# Designing a minibinder against a Streptomyces VOC family protein

The target was a VOC family protein from Streptomyces.

Target sequence: MPILHTFARFAVDDFNRSVSAFESLTASSALRFPYGDWQTALVGDILLVWIPSAQKPSYTVQAVCAVDDLEEILRTTKNHGATCITGPKDAPLGRNFIAQHADGMIIEYVQLRHEFAALLADHTTAVPARD

Starting binder sequence: NLDKLFKAFLEIMDELGTSEEFKEFFKEYFEKFKKGILTEKEFNKMLFIFFKEFDKVLKGSDDKLKISFSDFLFFVFILRRRLKKKRKKQ

Computed backbone of the complex, before any changes:
Amino acid sequence: MPILHTFARFAVDDFNRSVSAFESLTASSALRFPYGDWQTALVGDILLVWIPSAQKPSYTVQAVCAVDDLEEILRTTKNHGATCITGPKDAPLGRNFIAQHADGMIIEYVQLRHEFAALLADHTTAVPARD
Amino acid sequence: NLDKLFKAFLEIMDELGTSEEFKEFFKEYFEKFKKGILTEKEFNKMLFIFFKEFDKVLKGSDDKLKISFSDFLFFVFILRRRLKKKRKKQ
Repeated sequence: MPILHTFARFAVDDFNRSVSAFESLTASSALRFPYGDWQTALVGDILLVWIPSAQKPSYTVQAVCAVDDLEEILRTTKNHGATCITGPKDAPLGRNFIAQHADGMIIEYVQLRHEFAALLADHTTAVPARD
Repeated sequence: NLDKLFKAFLEIMDELGTSEEFKEFFKEYFEKFKKGILTEKEFNKMLFIFFKEFDKVLKGSDDKLKISFSDFLFFVFILRRRLKKKRKKQ
């Protein structure tokens, strides 16, 4: 299956209040993690991001999708009228691009290095059936 | 598997020019992770020290060597998910 996992991404102004609200709504604890001057947290399948004003892009990415084949996703999104805003770009942990889809949605697609991606694709089922 | 993951990670650290001290720290914590005995506190410490070392490199490096936020996001997610699975099985 082309899309392995998706996070809804919300750009927030009051980071700590937003994290607290979504912890309550999802009944789960946030995983805060560092990235430069950004404030970031995962709460369930929701990604909360605060970016300093000087670093904010002119658009907002609404979802981030991990994929097994970035070239297939690039071809498919293009065939359905998406335009590539950035990338594809190579980086130490993988490759990614950002697309604006025909109806205006902005989604980032990420293909991790094979070593990492195998752990993400691992067990779409709860069964201990081997890989 | 986890050994391939560890080797790939060491290669990335070499590309980014991280210190030998940091590599030894990471090796220690990753061994605990592989054995399923890494605590949540230790995992959080590993993430912060890992990012702190990368932050030093990112400020001085070419854009091509920078770690993408979204790549790092999924890397963190994968590790946290694996950590929770091992604790659940105890």

Everything said here about structures and binding comes from computational prediction rather than measurement.

## Helix 4 and the preceding loop

The first variant combined Lys64→Asp, in a binder loop that grazed target Asp90 and Pro92, with Arg82→Lys, on helix 4 at the fringe of target Leu119 and Asp122. After these mutations, the binder was predicted to hold on about as tightly as the reference, the best design so far and at this stage the starting one. Asp64 only brushed target Asp90, and Lys82 rested on target Leu119. These peripheral positions seemed tolerant, and the reference stayed.

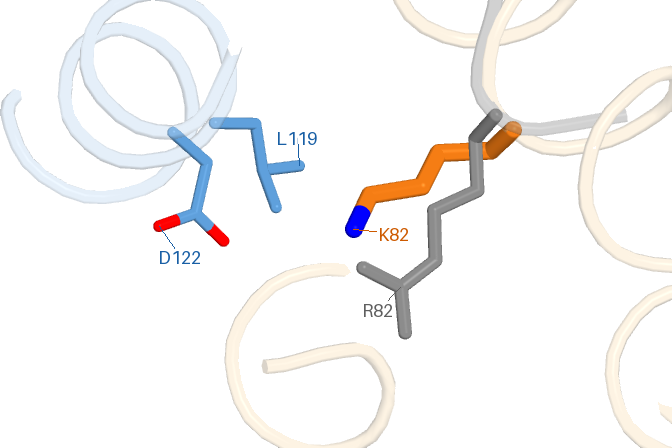
Binder Arg82→Lys beside target Leu119 and Asp122, with the old side chain gray, the new one orange and target residues blue. In every panel, a dashed line is a polar contact in that particular model; the discussion ignores those that don't recur across predictions.

Phe69→Tyr and Phe74→Trp enlarged two binder rings. Phe69, in the loop, sat among target Phe33, Tyr35, Trp38 and Leu47, while Phe74, on helix 4, lay against target strand residues including His5, Phe7, Val64 and Val110. Interaction was predicted to be strongly disfavoured. No reliable pose emerged, perhaps because one or both pockets lacked room for the added atoms.

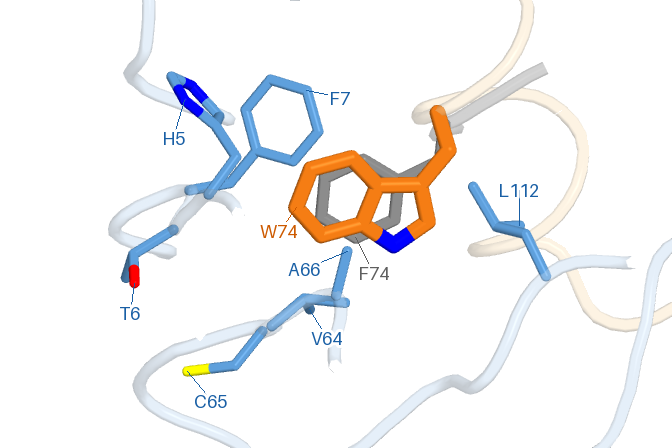
Binder Phe74→Trp with target His5, Phe7, Val64 and Leu112.

Next came Phe48→Tyr, where binder helix 3 met target Pro34, and Leu73→Ile, where helix 4 touched target Phe7, Phe33, Leu42, Leu47 and Val64. In the model, the pair essentially left binding as it was and was not kept. Tyr48 still met the proline, while Ile73 retained target Phe7, Phe33 and Leu47, apparently enough hydrophobic packing to serve.

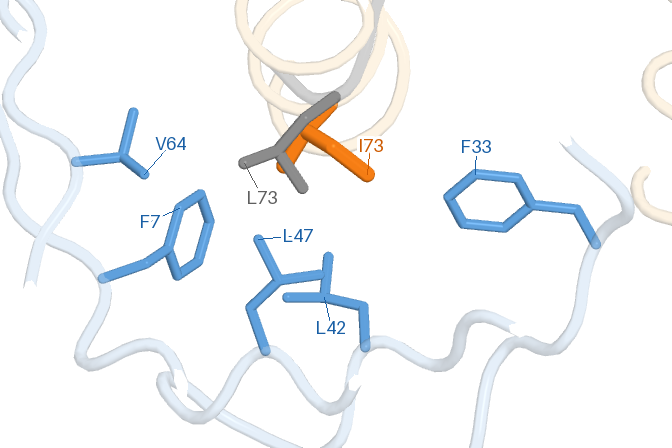
Binder Leu73→Ile among target Phe7, Phe33, Leu42, Leu47 and Val64.

Ile67→Leu altered a binder loop residue that lay on target Pro92 and Leu93 and made a backbone hydrogen bond to target Tyr35. With it came Val76→Ile, next to target Phe33. Against the reference, the computed outcome was a wash. Leu67 kept only target Leu93, and Ile76 shifted to target Leu31. A salt bridge from binder Glu11 to target Arg113 also vanished, suggesting that it was dispensable.

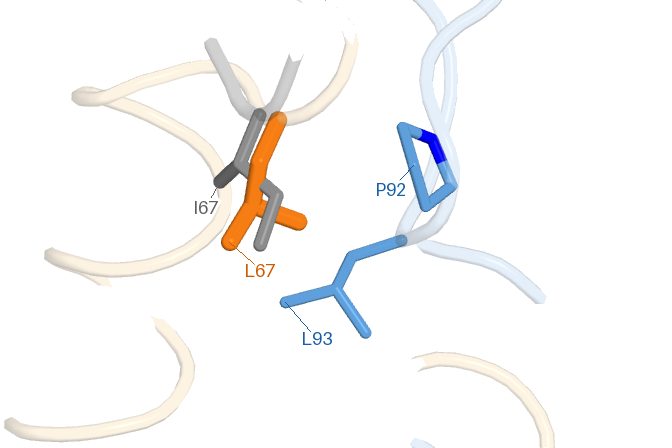
Binder Ile67→Leu beside target Pro92 and Leu93.

Phe75→Arg, Phe77→Leu and Ile78→Asp all fell on helix 4. Phe75 had contacted target Leu93 and Phe116; Phe77, target His5, Phe7, Leu42 and Leu120; and Ile78, target Phe116, Leu119 and Leu120. The prediction was a severe regression from the reference. The complex could not be modelled with confidence. Burying charges against a nonpolar surface is costly and was a plausible cause, although the mutations were not separated.

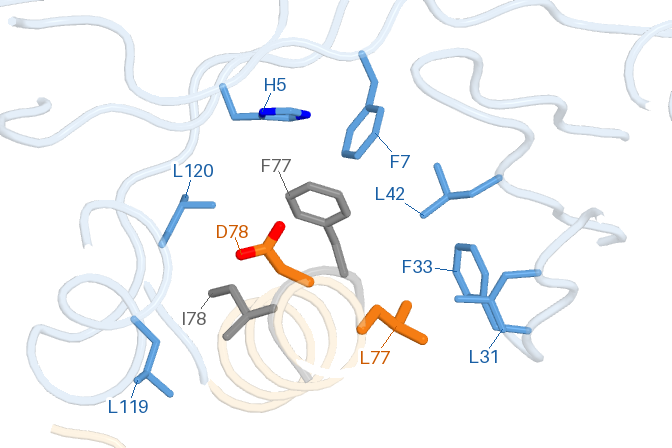
Binder Phe77→Leu and Ile78→Asp, laid onto the earlier design's pose, near target Phe7, Leu119 and Leu120.

On binder helix 1, Leu5→Met changed a contact with target Phe116 and Leu119, and Ile12→Leu one with target Pro92, Arg113 and Phe116. Phe74→Leu also shrank the ring facing the target's strands. This variant was expected to bind about as strongly as the reference, which remained in place. Met5 kept its partners, Leu12 held only target Pro92, and Leu74 still reached target Phe7, Ala66 and Leu112. New packing from binder Phe9 and Leu47 may have offset the losses.

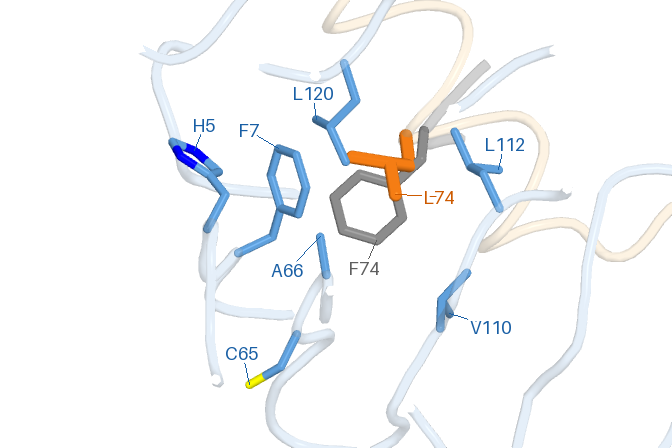
Binder Phe74→Leu with target Phe7, Ala66, Val110 and Leu112.

Phe69→Gln put an amide into the target's aromatic pocket, and Ile78→Tyr enlarged the binder side chain facing target Phe116, Leu119 and Leu120. With both, the binder was predicted to hold on far more loosely than the reference. No dependable pose was found. Lost ring packing at 69, crowding at 78, or both could have been responsible.

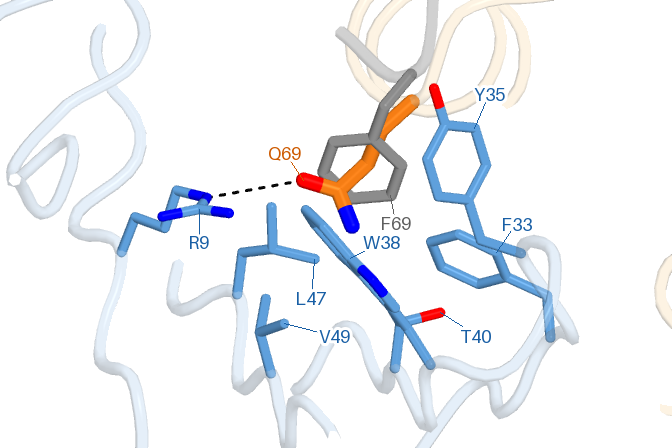
Binder Phe69→Gln among target Phe33, Tyr35, Trp38 and Leu47.

## Helices 3 and 4 around target residues 31 to 36

Phe48→Tyr, against target Pro34, returned alongside Val76→Met, against target Phe33. Interaction was predicted to be favoured, and this variant became the reference. Tyr48 stayed on the proline, and Met76 had no lasting target contact. Elsewhere, binder Leu47 gained target Leu31, binder Phe72 gained target Pro92, and binder Asp71 hydrogen-bonded to the backbone of target Leu93, while some contacts with target Tyr35 lapsed. The benefit may therefore have come from a small resettling of the interface.

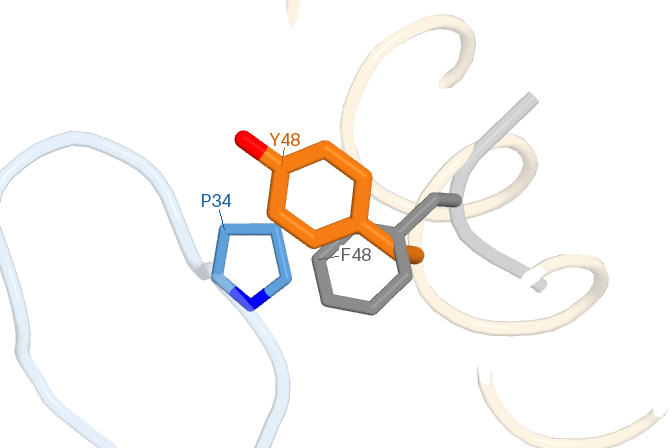
Binder Phe48→Tyr beside target Pro34.

Phe69→Tyr, in the aromatic pocket, was then combined with Phe72→Gln, which removed a ring from target Pro92 and Leu93, and Met76→Lys, at a position without a stable partner. Their modelled effect was to reduce binding sharply. No credible pose remained. All three added polarity in or near a hydrophobic interface, which probably opposed burial.

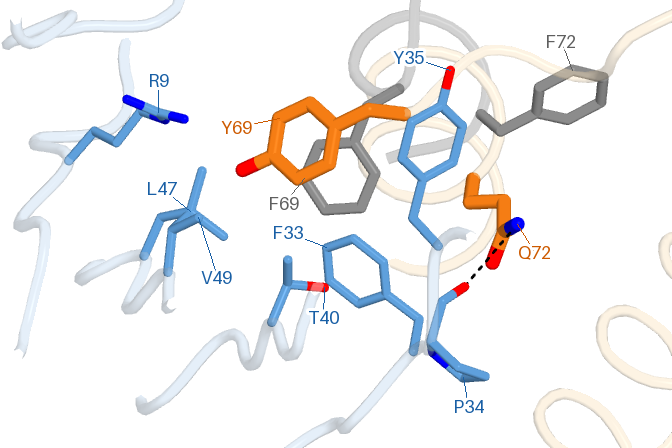
Binder Phe69→Tyr and Phe72→Gln with target Phe33, Pro34, Tyr35 and Leu47.

Asp55→Tyr replaced a helix 3 residue that skimmed target Gly36, while Arg87→Glu reversed a helix 4 charge lying clear of the target. Relative to the reference, the predicted outcome was a loss. Tyr55 settled on target Tyr35 and Gly36, and Glu87 remained unengaged, so the contacts did not explain the decline.

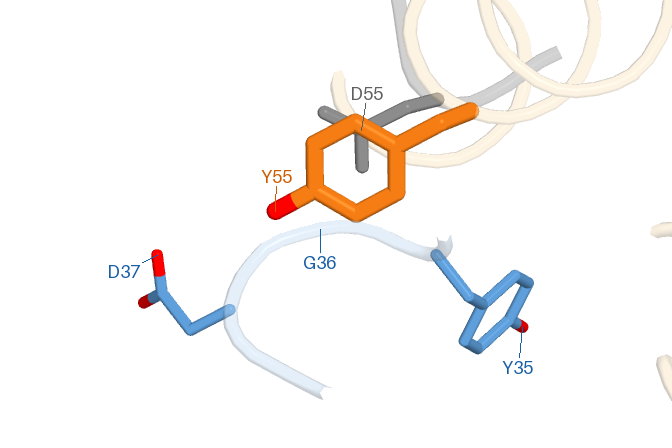
Binder Asp55→Tyr near target Tyr35, Gly36 and Asp37.

Phe77→Tyr added a hydroxyl to the binder ring touching target His5, Phe7 and Leu120, and Arg80→Ser shortened a side chain resting on target Leu31. The calculation showed a regression from the reference. Tyr77 hydrogen-bonded to target His5, but Ser80 scarcely reached target Leu31, and binder Leu47 lost that leucine too. Uncovering it may have outweighed the new bond.

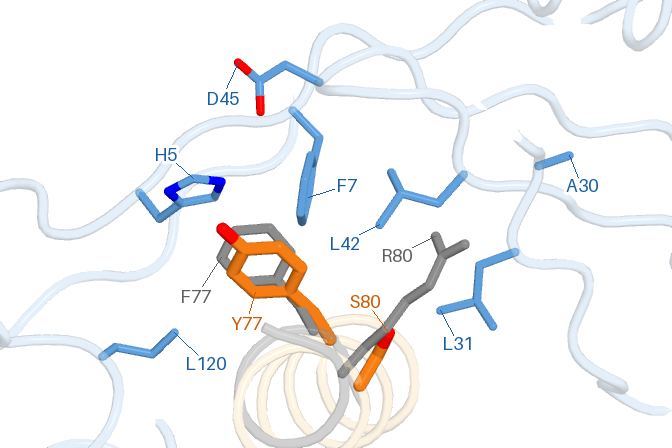
Binder Phe77→Tyr and Arg80→Ser with target His5, Phe7, Leu31 and Asp45.

Phe51→Asp removed the helix 3 ring lying on target Phe33 and Pro34, and Phe69→Asn the one in the neighbouring pocket. This variant was expected to bind far less strongly. Asp51 lost hold of the target. Asn69 touched target Tyr35 and Trp38 and made a backbone hydrogen bond to the former, but no longer reached target Phe33 or Leu47. Small polar groups seemed poor substitutes for rings here.

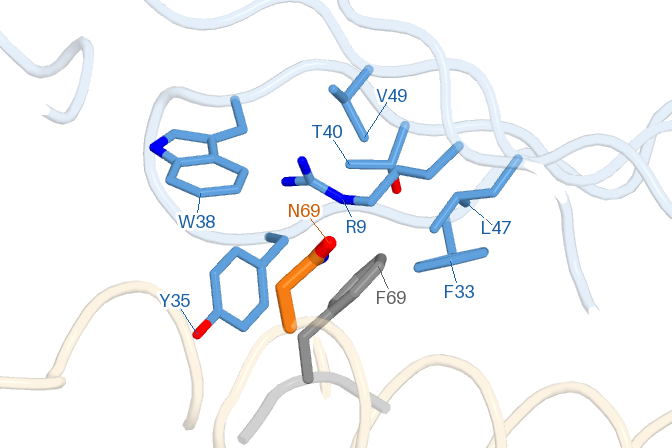
Binder Phe69→Asn with target Phe33, Tyr35, Trp38 and Leu47.

Ile67→Val trimmed the binder loop residue touching target Pro92, and Phe77→Tyr again modified the ring beside target His5. After these mutations, the modelled grip was about as tight as that of the reference, which was retained. Val67 lost the proline but kept its backbone bond to target Tyr35, and Tyr77 again bonded to target His5. The apparent tolerance of Tyr77 cast suspicion on Arg80→Ser in the earlier pair, without proving it responsible.

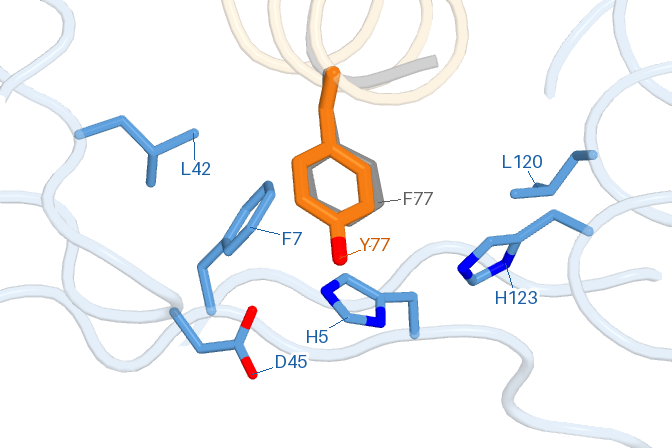
Binder Phe77→Tyr near target His5, Phe7 and Leu120.

Phe69→Leu and Phe77→Leu made the binder rings facing target Tyr35 and Phe7, respectively, aliphatic. Interaction was predicted to be disfavoured. Both leucines kept most or all of the old partners, but binder Phe72, Leu73 and Phe75 shed contacts. The smaller side chains probably filled their sites less well. Even so, the decline was milder than in any variant with a more polar residue at 69.

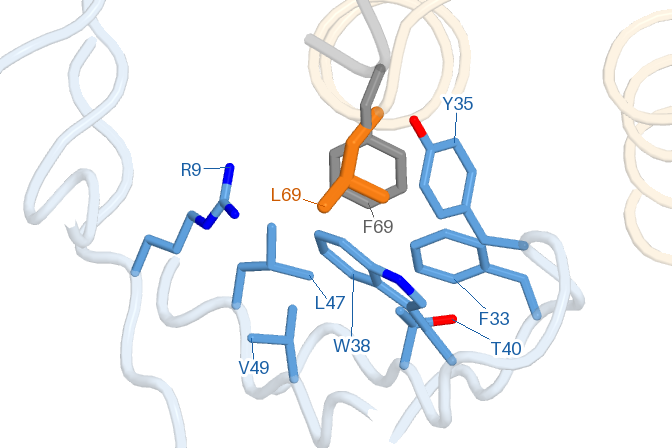
Binder Phe69→Leu among target Phe33, Tyr35, Trp38 and Leu47.

## The rim of the interface

Leu83→Trp and Lys84→Gln lay toward the end of binder helix 4, where neither original residue engaged the target consistently. Their computed effect was to boost binding, and both entered the reference. Neither new side chain engaged it either. Binder Ala8 and Phe9 gained target Phe116, and binder Phe54 took over target Pro92 from binder Ile67 and Phe72. The effect was presumably indirect, perhaps through the packing of the binder's helices.

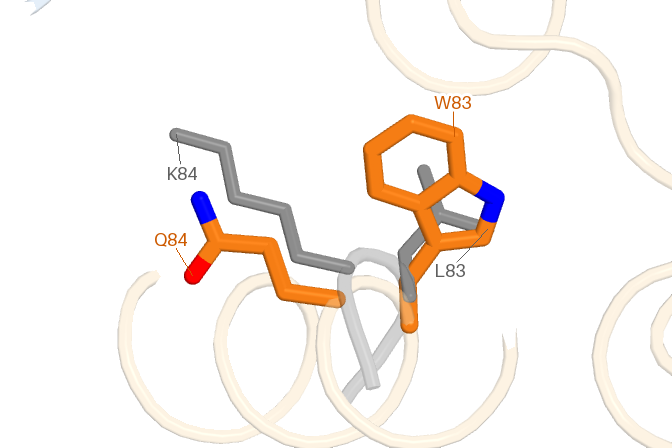
Binder Leu83→Trp and Lys84→Gln, with no target residue close enough to be drawn.

Asn44→Gln changed a helix 3 contact with target Leu31. Asp55→Tyr replaced a residue that now touched target Tyr35 and hydrogen-bonded to the backbone of target Gly36, and Ser68→Asp replaced a loop residue bonded to target Glu108. Against the reference, the predicted outcome was a gain, and all three were kept. Gln44 only skirted target Leu31, Tyr55 covered target Tyr35 and Gly36, and Asp68 formed a salt bridge with target Lys89. That charge pairing may have helped, but no mutation was isolated, and Tyr55 had earlier accompanied a loss.

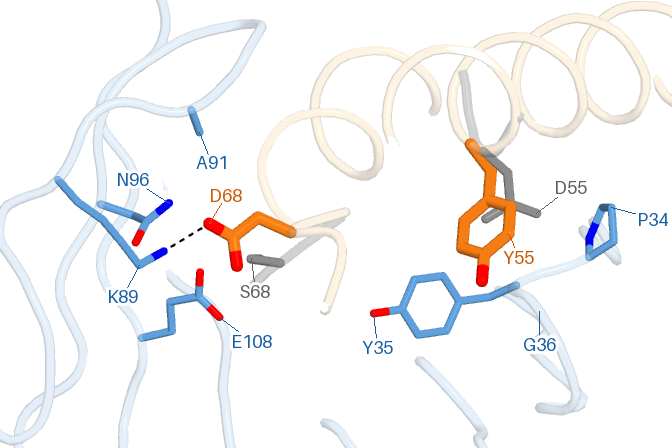
Binder Ser68→Asp and Asp55→Tyr with target Tyr35, Gly36, Lys89 and Glu108.

## What the target wants from a binder

The best design carried Asn44→Gln, Phe48→Tyr, Asp55→Tyr, Ser68→Asp, Val76→Met, Leu83→Trp and Lys84→Gln. It had a confidently modelled interface and was predicted to bind far better than the starting design.

Final binder sequence: NLDKLFKAFLEIMDELGTSEEFKEFFKEYFEKFKKGILTEKEFQKMLYIFFKEFYKVLKGSDDKLKIDFSDFLFFMFILRRRWQKKRKKQ

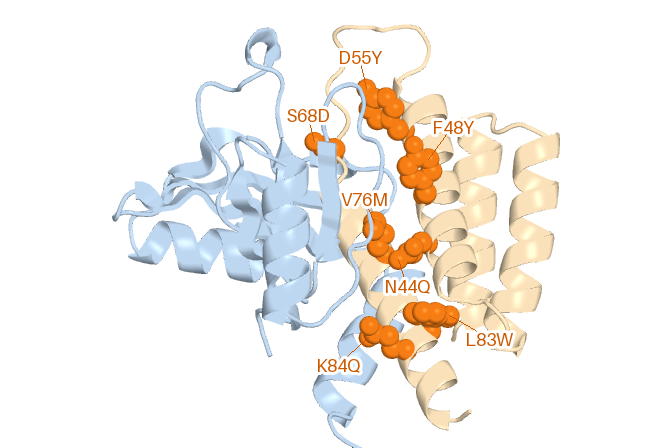
The final complex, with the target pale blue, the binder pale orange and side chains that differ from the start as orange spheres.

The predictions favoured a hydrophobic centre built on binder helix 4 and its preceding loop. Phenylalanine suited position 69, against target Phe33, Tyr35 and Leu47; every variant replacing it fared worse, though each carried other mutations. Leucine or isoleucine served at 73, phenylalanine or leucine at 74, and phenylalanine or tyrosine at 77, all around target Phe7. Nonpolar binder residues at 5, 9, 12, 75 and 78 covered target Phe116, while aromatics at 48, 51 and 55 lined target residues 33 to 36.

Around this centre, the models favoured matched polar groups: binder Asp68 with target Lys89, binder Ser70 with target Glu108, and binder Asp71 with the backbone of target Leu93. The long binder Arg80 covered target Leu31 and, in the final model, paired with target Asp45. The predictions argued against combinations that put charged or polar residues at binder positions 51, 69, 72, 75 or 78, enlarged the rings at 69 and 74, or shortened residue 80.